# Side-chain swaps in a nanobody against TusA

Target, the bacterial sulfurtransferase TusA: MSIDYTLDLRGESCPYPVIYTLETLRDMKKGELLQVIVDCPAAFRNVPEEVVKHGYTLAQEPVKKGQELFFYIIA

Starting nanobody (VHH): EVQLVESGGGLVQPGGSLTLSCAASGFSISNNVMAWYRQAPGKKRELVAGITSSRVTLYMDSVKGRFTISRDNAKNSVYLQMNSLRAEDTAVYYCATNIYSGSGSMINESRYNLWGQGTLVTVSS

A model of the two together, with the target as the first chain:
Amino acid sequence: MSIDYTLDLRGESCPYPVIYTLETLRDMKKGELLQVIVDCPAAFRNVPEEVVKHGYTLAQEPVKKGQELFFYIIA
Amino acid sequence: EVQLVESGGGLVQPGGSLTLSCAASGFSISNNVMAWYRQAPGKKRELVAGITSSRVTLYMDSVKGRFTISRDNAKNSVYLQMNSLRAEDTAVYYCATNIYSGSGSMINESRYNLWGQGTLVTVSS
């Protein structure tokens, strides 16, 4: 699947990474792919947990690059 | 009167760079989501990049890594730095905001209720 949008949340702390991610997904077309970039350790767990709780699917395992984590979420 | 005015468009060669500016008047952008959209001939208008008041950014994939959106609240302006330009970047570029709300999704075009007149960017040899 090709990425449709990239949401850069580096520098954001709880609860804003989850809030921005869910707001973005809600307005995307079904099946589009969102790449989300976070660098706050709390977001590493909270983002995937909340998106799955709200019925979204991760398209692949998160990718870690240094202090950053990349999520791939299907809208 | 509230308005957004884009500037900085022009003709540039492939691989070149260009900086677009969007000056707001009649309101402060300090609490607003700001976005750049573009429309090529015969195509639907599409989001290029968005930025929140806290500087969270969203990019369409085709411009990620090449374009950078930024804001300067003191100058009441938003910018789009465009590097490594390609022919497919040719379009009229529009600045947009929601003057009533600084929150919410950057993707939903219908939430933007103030638009500039646009500035033409042409990428050609």

The site on TusA spanned a strand, its flanking loops and a helix. The binder's CDR2 and adjoining framework ran along the strand, with backbone hydrogen bonds from Thr57, Tyr59 and Asp61 to target Asp8, Thr6 and Asp4, respectively. CDR2 also reached target Tyr20 on the helix, while CDR3 lay near target Thr24, Asp27 and Met28. Numbering is sequential along each chain and follows no antibody scheme.

All structures and effects on binding were computed, not measured. Each trial made one swap in the working design, meaning the best design up to that point.

## Trial 1: Ile107 to Thr

Ile107 in CDR3 nestled against target Tyr5, Thr24 and Met28. With Thr in its place, the design ranked far lower, and the swap was dropped. No reliable pose emerged, but Thr was probably too small and polar for this largely hydrophobic patch.

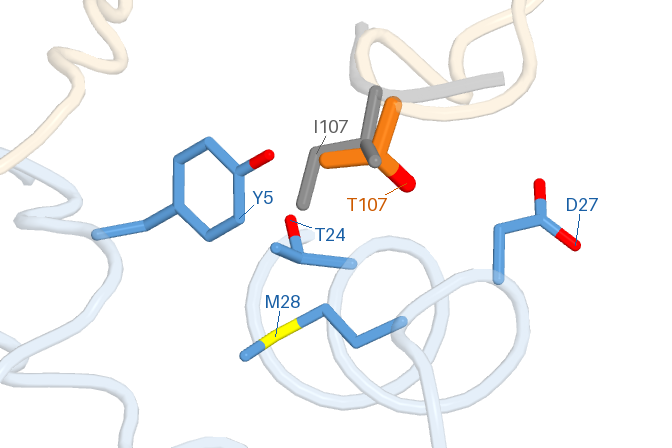
Ile107 to Thr, with the old side chain in gray, the new one in orange, and target Tyr5, Thr24, Asp27 and Met28 in blue. In every panel, a dashed line is a polar contact in that particular model; the discussion ignores those that don't recur across predictions.

## Trial 2: Ile107 to Asn

The same Ile, touching target Tyr5, Thr24 and Met28, was exchanged for an amide. Predicted binding was much weaker, so Ile stayed. Asn met Thr24 and hydrogen-bonded to its backbone but no longer reached Tyr5 or Met28. Binder Leu58 and Ser105 gained contacts with the target helix, which apparently could not make up for the lost hydrophobic cover.

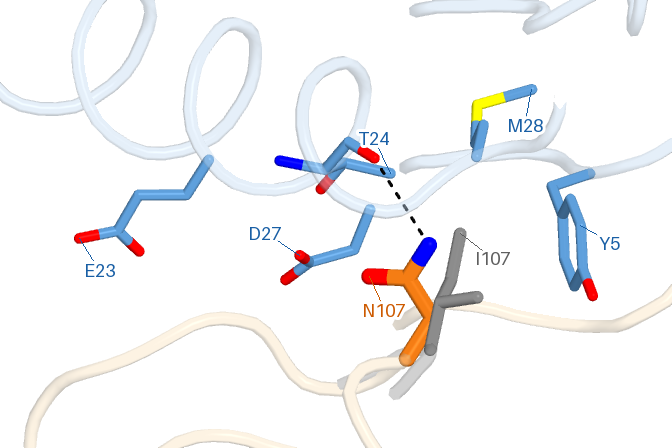
Ile107 to Asn, with target Tyr5, Glu23, Thr24, Asp27 and Met28.

## Trial 3: Asn113 to Asp

Asn113 in CDR3 had no lasting contact with TusA. The Asp variant outperformed the working design in silico and replaced it. Asp113 made no steady contact either, although binder Ser105 now rested against target Glu23. The added charge may have influenced the loop's shape, but the contacts offered no direct explanation.

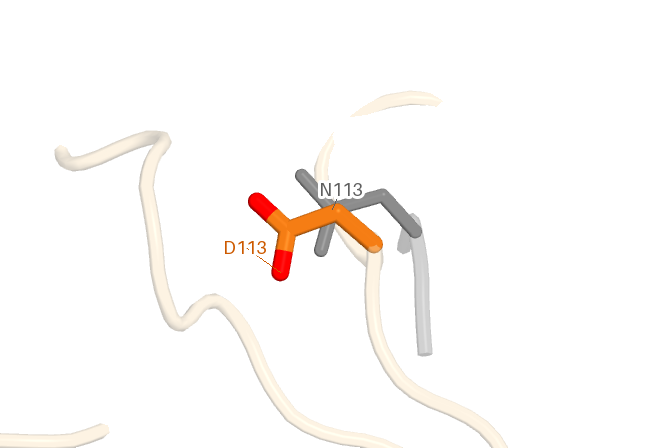
Asn113 to Asp, with no target residue near enough to draw.

## Trial 4: Gly104 to Thr

Gly104 in CDR3 only grazed target Glu23, Arg26 and Asp27. Thr was predicted to destabilize the complex and was not kept. It hydrogen-bonded to Glu23, but binder Ser105 lost its packing against Asp27, and binder Arg111 came near the likewise positive Arg26. Adding a side chain seems to have shifted the loop on the helix.

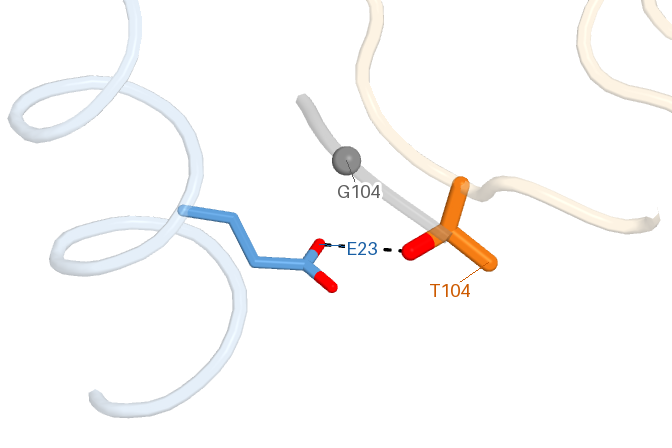
Gly104 to Thr beside target Glu23, with the old binder overlaid on the new pose.

## Trial 5: Leu58 to Phe

Leu58 in CDR2 lay against Tyr5 and Leu7 of the target strand. The Phe variant underperformed by a wide margin in silico and was discarded. Its placement was too uncertain to read contacts from. Phe is also hydrophobic, so the bulk or flat shape of its ring was the likely problem.

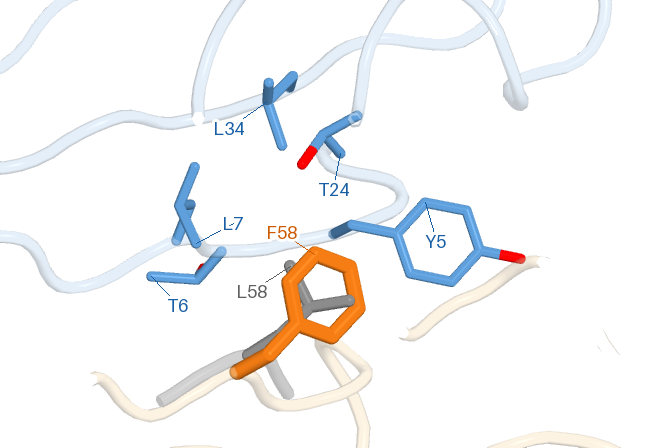
Leu58 to Phe, with target Tyr5, Thr6, Leu7, Thr24 and Leu34.

## Trial 6: Gly104 to Asp

Binder Gly104, in slight contact with target Glu23, Arg26 and Asp27, was given an acidic side chain. This ranked lower, and Gly remained. Asp reached target Tyr20 but sat close to the negative Glu23, and binder Ser105 again lost its packing against Asp27. Charge repulsion may have added to the cost of fitting a side chain here.

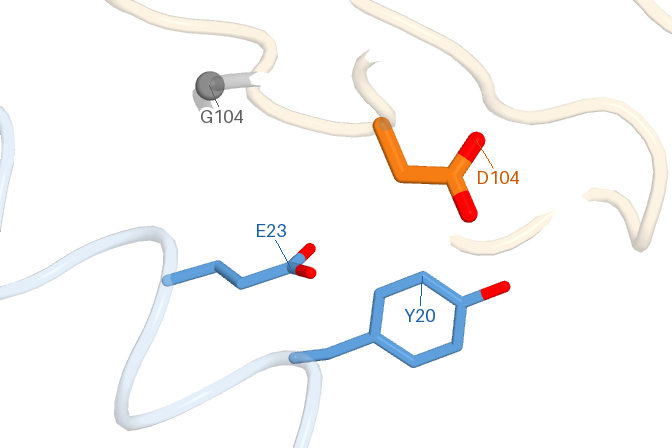
Gly104 to Asp near target Tyr20 and Glu23, with the old binder overlaid on the new pose.

## Trial 7: Tyr59 to Leu

Tyr59 in CDR2 shared a backbone hydrogen bond with target Thr6. Leu left predicted binding essentially unchanged, and the working design kept Tyr. The bond persisted, suggesting that this position contributed through its main chain and did not need the ring.

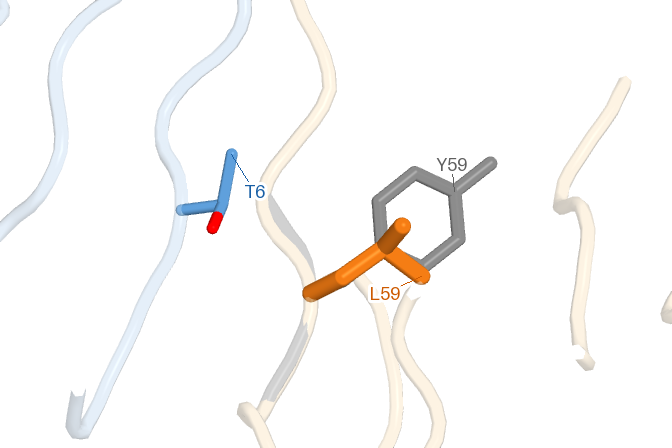
Tyr59 to Leu, with target Thr6.

## Trial 8: Asn108 to Tyr

Asn108 in CDR3 only brushed target Asp27 in the working design. The Tyr variant ranked about level and was not adopted. Its ring made fuller contact with Asp27, which by itself seemed to add little.

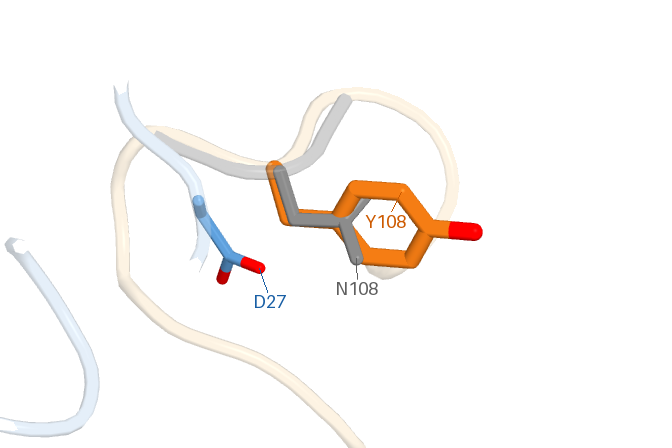
Asn108 to Tyr, with target Asp27.

## Trial 9: Asn108 to Leu

The same Asn, at the fringe of target Asp27, was changed to an aliphatic residue. The swap was predicted to stabilize the complex and joined Asp113 in the working design. Leu leaned against Asp27, but so had Tyr, so that contact did not explain the gain. Leu may simply have suited the local loop shape better.

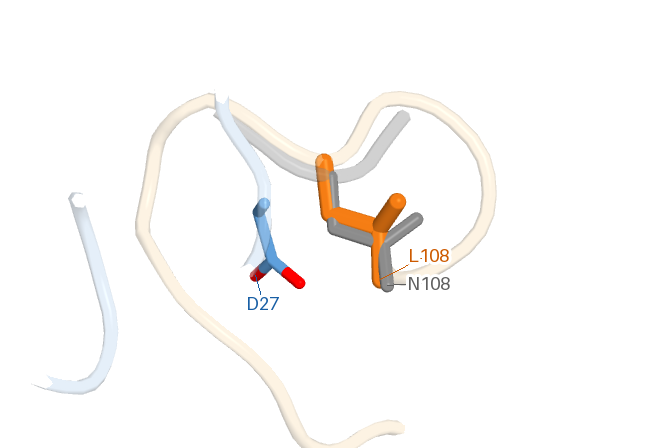
Asn108 to Leu, with target Asp27.

## Trial 10: Gly104 to His

His replaced binder Gly104 where it skimmed target Glu23, Arg26 and Asp27. Predicted binding was weaker, and the swap was set aside. His touched and hydrogen-bonded to Glu23, and binder Ile107 gained contact with target Thr24. However, binder Ser105 lost its packing against Glu23 and Asp27, along with its backbone hydrogen bond to Asp27. Thr, Asp and His had all loosened Ser105, suggesting that Gly let the loop sit snugly on the helix.

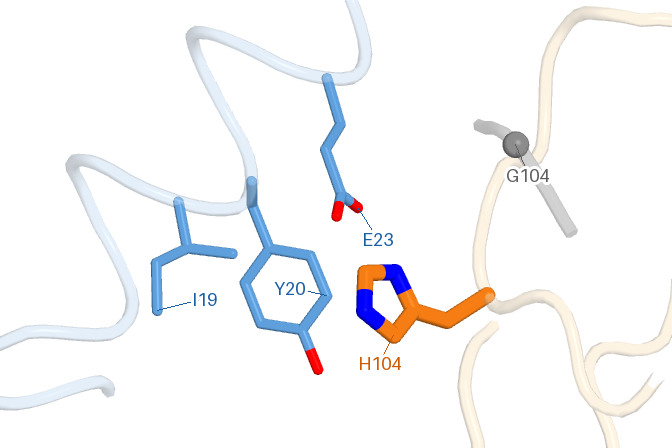
Gly104 to His near target Ile19, Tyr20 and Glu23, with the old binder overlaid on the new pose.

## Trial 11: Leu58 to Ser

Binder Leu58, which covered target Tyr5 and Leu7, was shortened to a polar residue. The design ranked far lower, leaving Leu in place. No dependable pose was found, but Ser presumably could not bury those nonpolar side chains. Together with the Phe result, this pointed to a need for both hydrophobicity and a close fit.

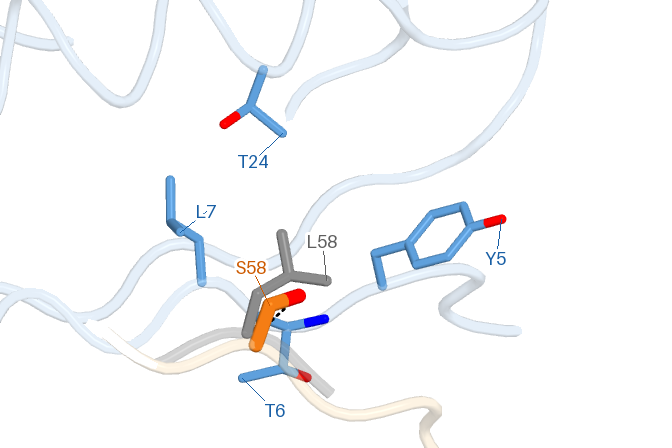
Leu58 to Ser, with target Tyr5, Thr6, Leu7 and Thr24.

## Trial 12: Thr52 to Lys

Thr52 in CDR2 sat against target Tyr20. Predicted binding was stronger with Lys, which was carried forward. Lys kept the Tyr20 contact and formed a salt bridge with target Glu23. Binder Met60 and Ile107 gained contacts with target Tyr5 and Thr24, respectively, while binder Ser105 lost its backbone hydrogen bond to target Asp27. A long chain with a positive tip plausibly suits a ring beside an acid, though the gain could also have come from the wider adjustment.

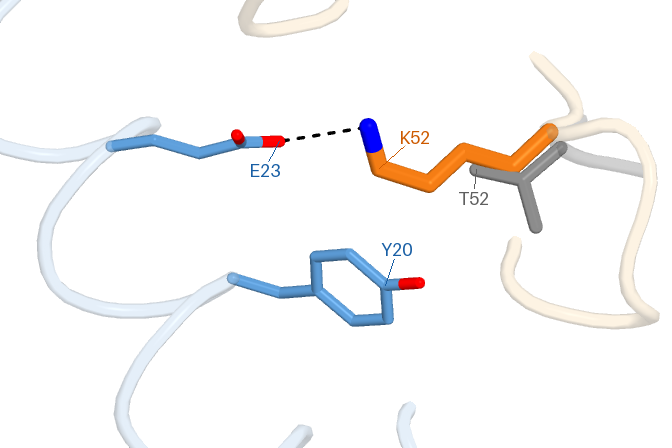
Thr52 to Lys, with target Tyr20 and Glu23.

## Trial 13: Ile107 to Leu

Binder Ile107 now touched target Tyr5, Thr24, Asp27 and Met28. Its isomer Leu performed about equally in silico, and Ile was retained. Leu held these contacts except for Thr24, while binder Leu58 slipped away from Tyr5. Given the Thr and Asn results, the patch appeared to need a hydrophobic residue of this size, with the branching less important.

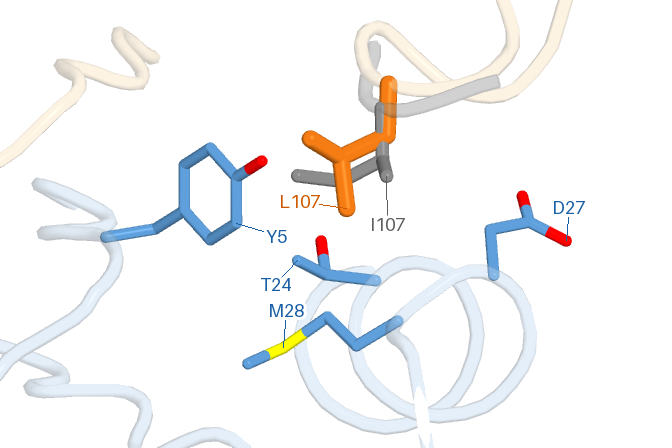
Ile107 to Leu, with target Tyr5, Thr24, Asp27 and Met28.

## Trial 14: Lys52 to Asn

Binder Lys52 lay along target Tyr20 and paired with Glu23. Asn ranked much the same, so Lys stayed. Asn lacked the salt bridge and scarcely reached Tyr20, but binder Ser54 gained a hydrogen bond to that tyrosine. Either this bond compensated, or the salt bridge mattered less than replacing Thr.

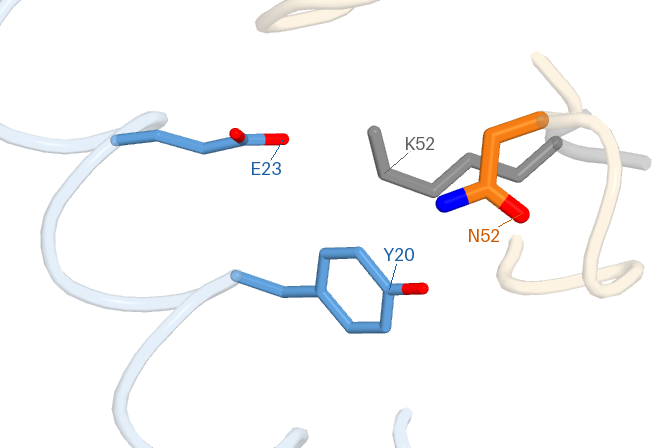
Lys52 to Asn, with target Tyr20 and Glu23.

## Trial 15: Thr57 to Ala

Thr57 in CDR2 was joined to target Asp8 by a backbone hydrogen bond. The Ala variant underperformed in silico and was dropped. The bond survived, though binder Met60 lost touch with target Tyr5. Thr is beta-branched and favors an extended backbone, so it may have steadied the strand pairing better than Ala.

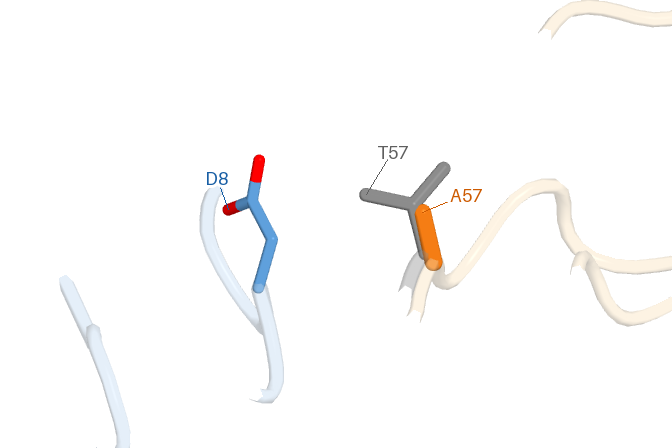
Thr57 to Ala, with target Asp8.

## Trial 16: Thr57 to His

The same Thr, backbone-bonded to target Asp8, was exchanged for the larger His. This was predicted to destabilize the complex, and Thr was kept. The bond again remained, and binder Arg55 gained contact with target Gly11, so the contacts did not account for the drop. Loss of beta-branching would fit both this result and that of Ala.

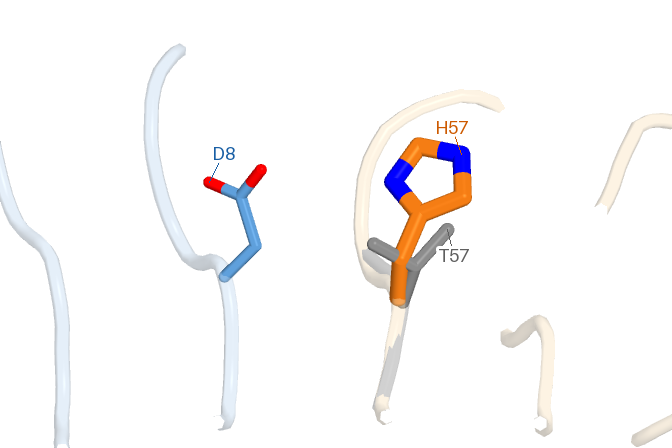
Thr57 to His, with target Asp8.

## Final design: Thr52 to Lys, Asn108 to Leu and Asn113 to Asp

The best design overall: EVQLVESGGGLVQPGGSLTLSCAASGFSISNNVMAWYRQAPGKKRELVAGIKSSRVTLYMDSVKGRFTISRDNAKNSVYLQMNSLRAEDTAVYYCATNIYSGSGSMILESRYDLWGQGTLVTVSS

With these three swaps, it ranked far higher than the starting nanobody, and its interface was predicted with confidence.

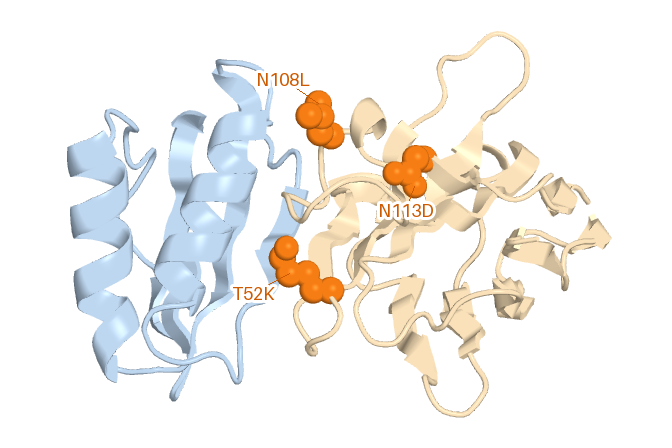
The whole final complex, with TusA in pale blue, the binder in pale orange, and side chains that differ from the start as orange spheres.

## What TusA wants from a binder

The predictions favored a binder that paired its backbone with the target strand through positions 57, 59 and 61, and covered the surface around target Tyr5 with mid-sized aliphatic residues: Leu at 58, and Ile or Leu at 107. Thr was preferred at 57, while 59 accepted Tyr or Leu.

Along the target helix, they favored Gly at binder position 104, with Ser105 seated against target Glu23 and Asp27, and Leu at 108. At binder position 52, Lys outranked Thr, and Asn did about as well as Lys. Asp at 113 helped without steady target contact.

The largest predicted losses came from Thr or Asn at 107 and Phe or Ser at 58. The predictions also argued against Ala or His at 57 and against adding a side chain at 104, even one that made a new hydrogen bond.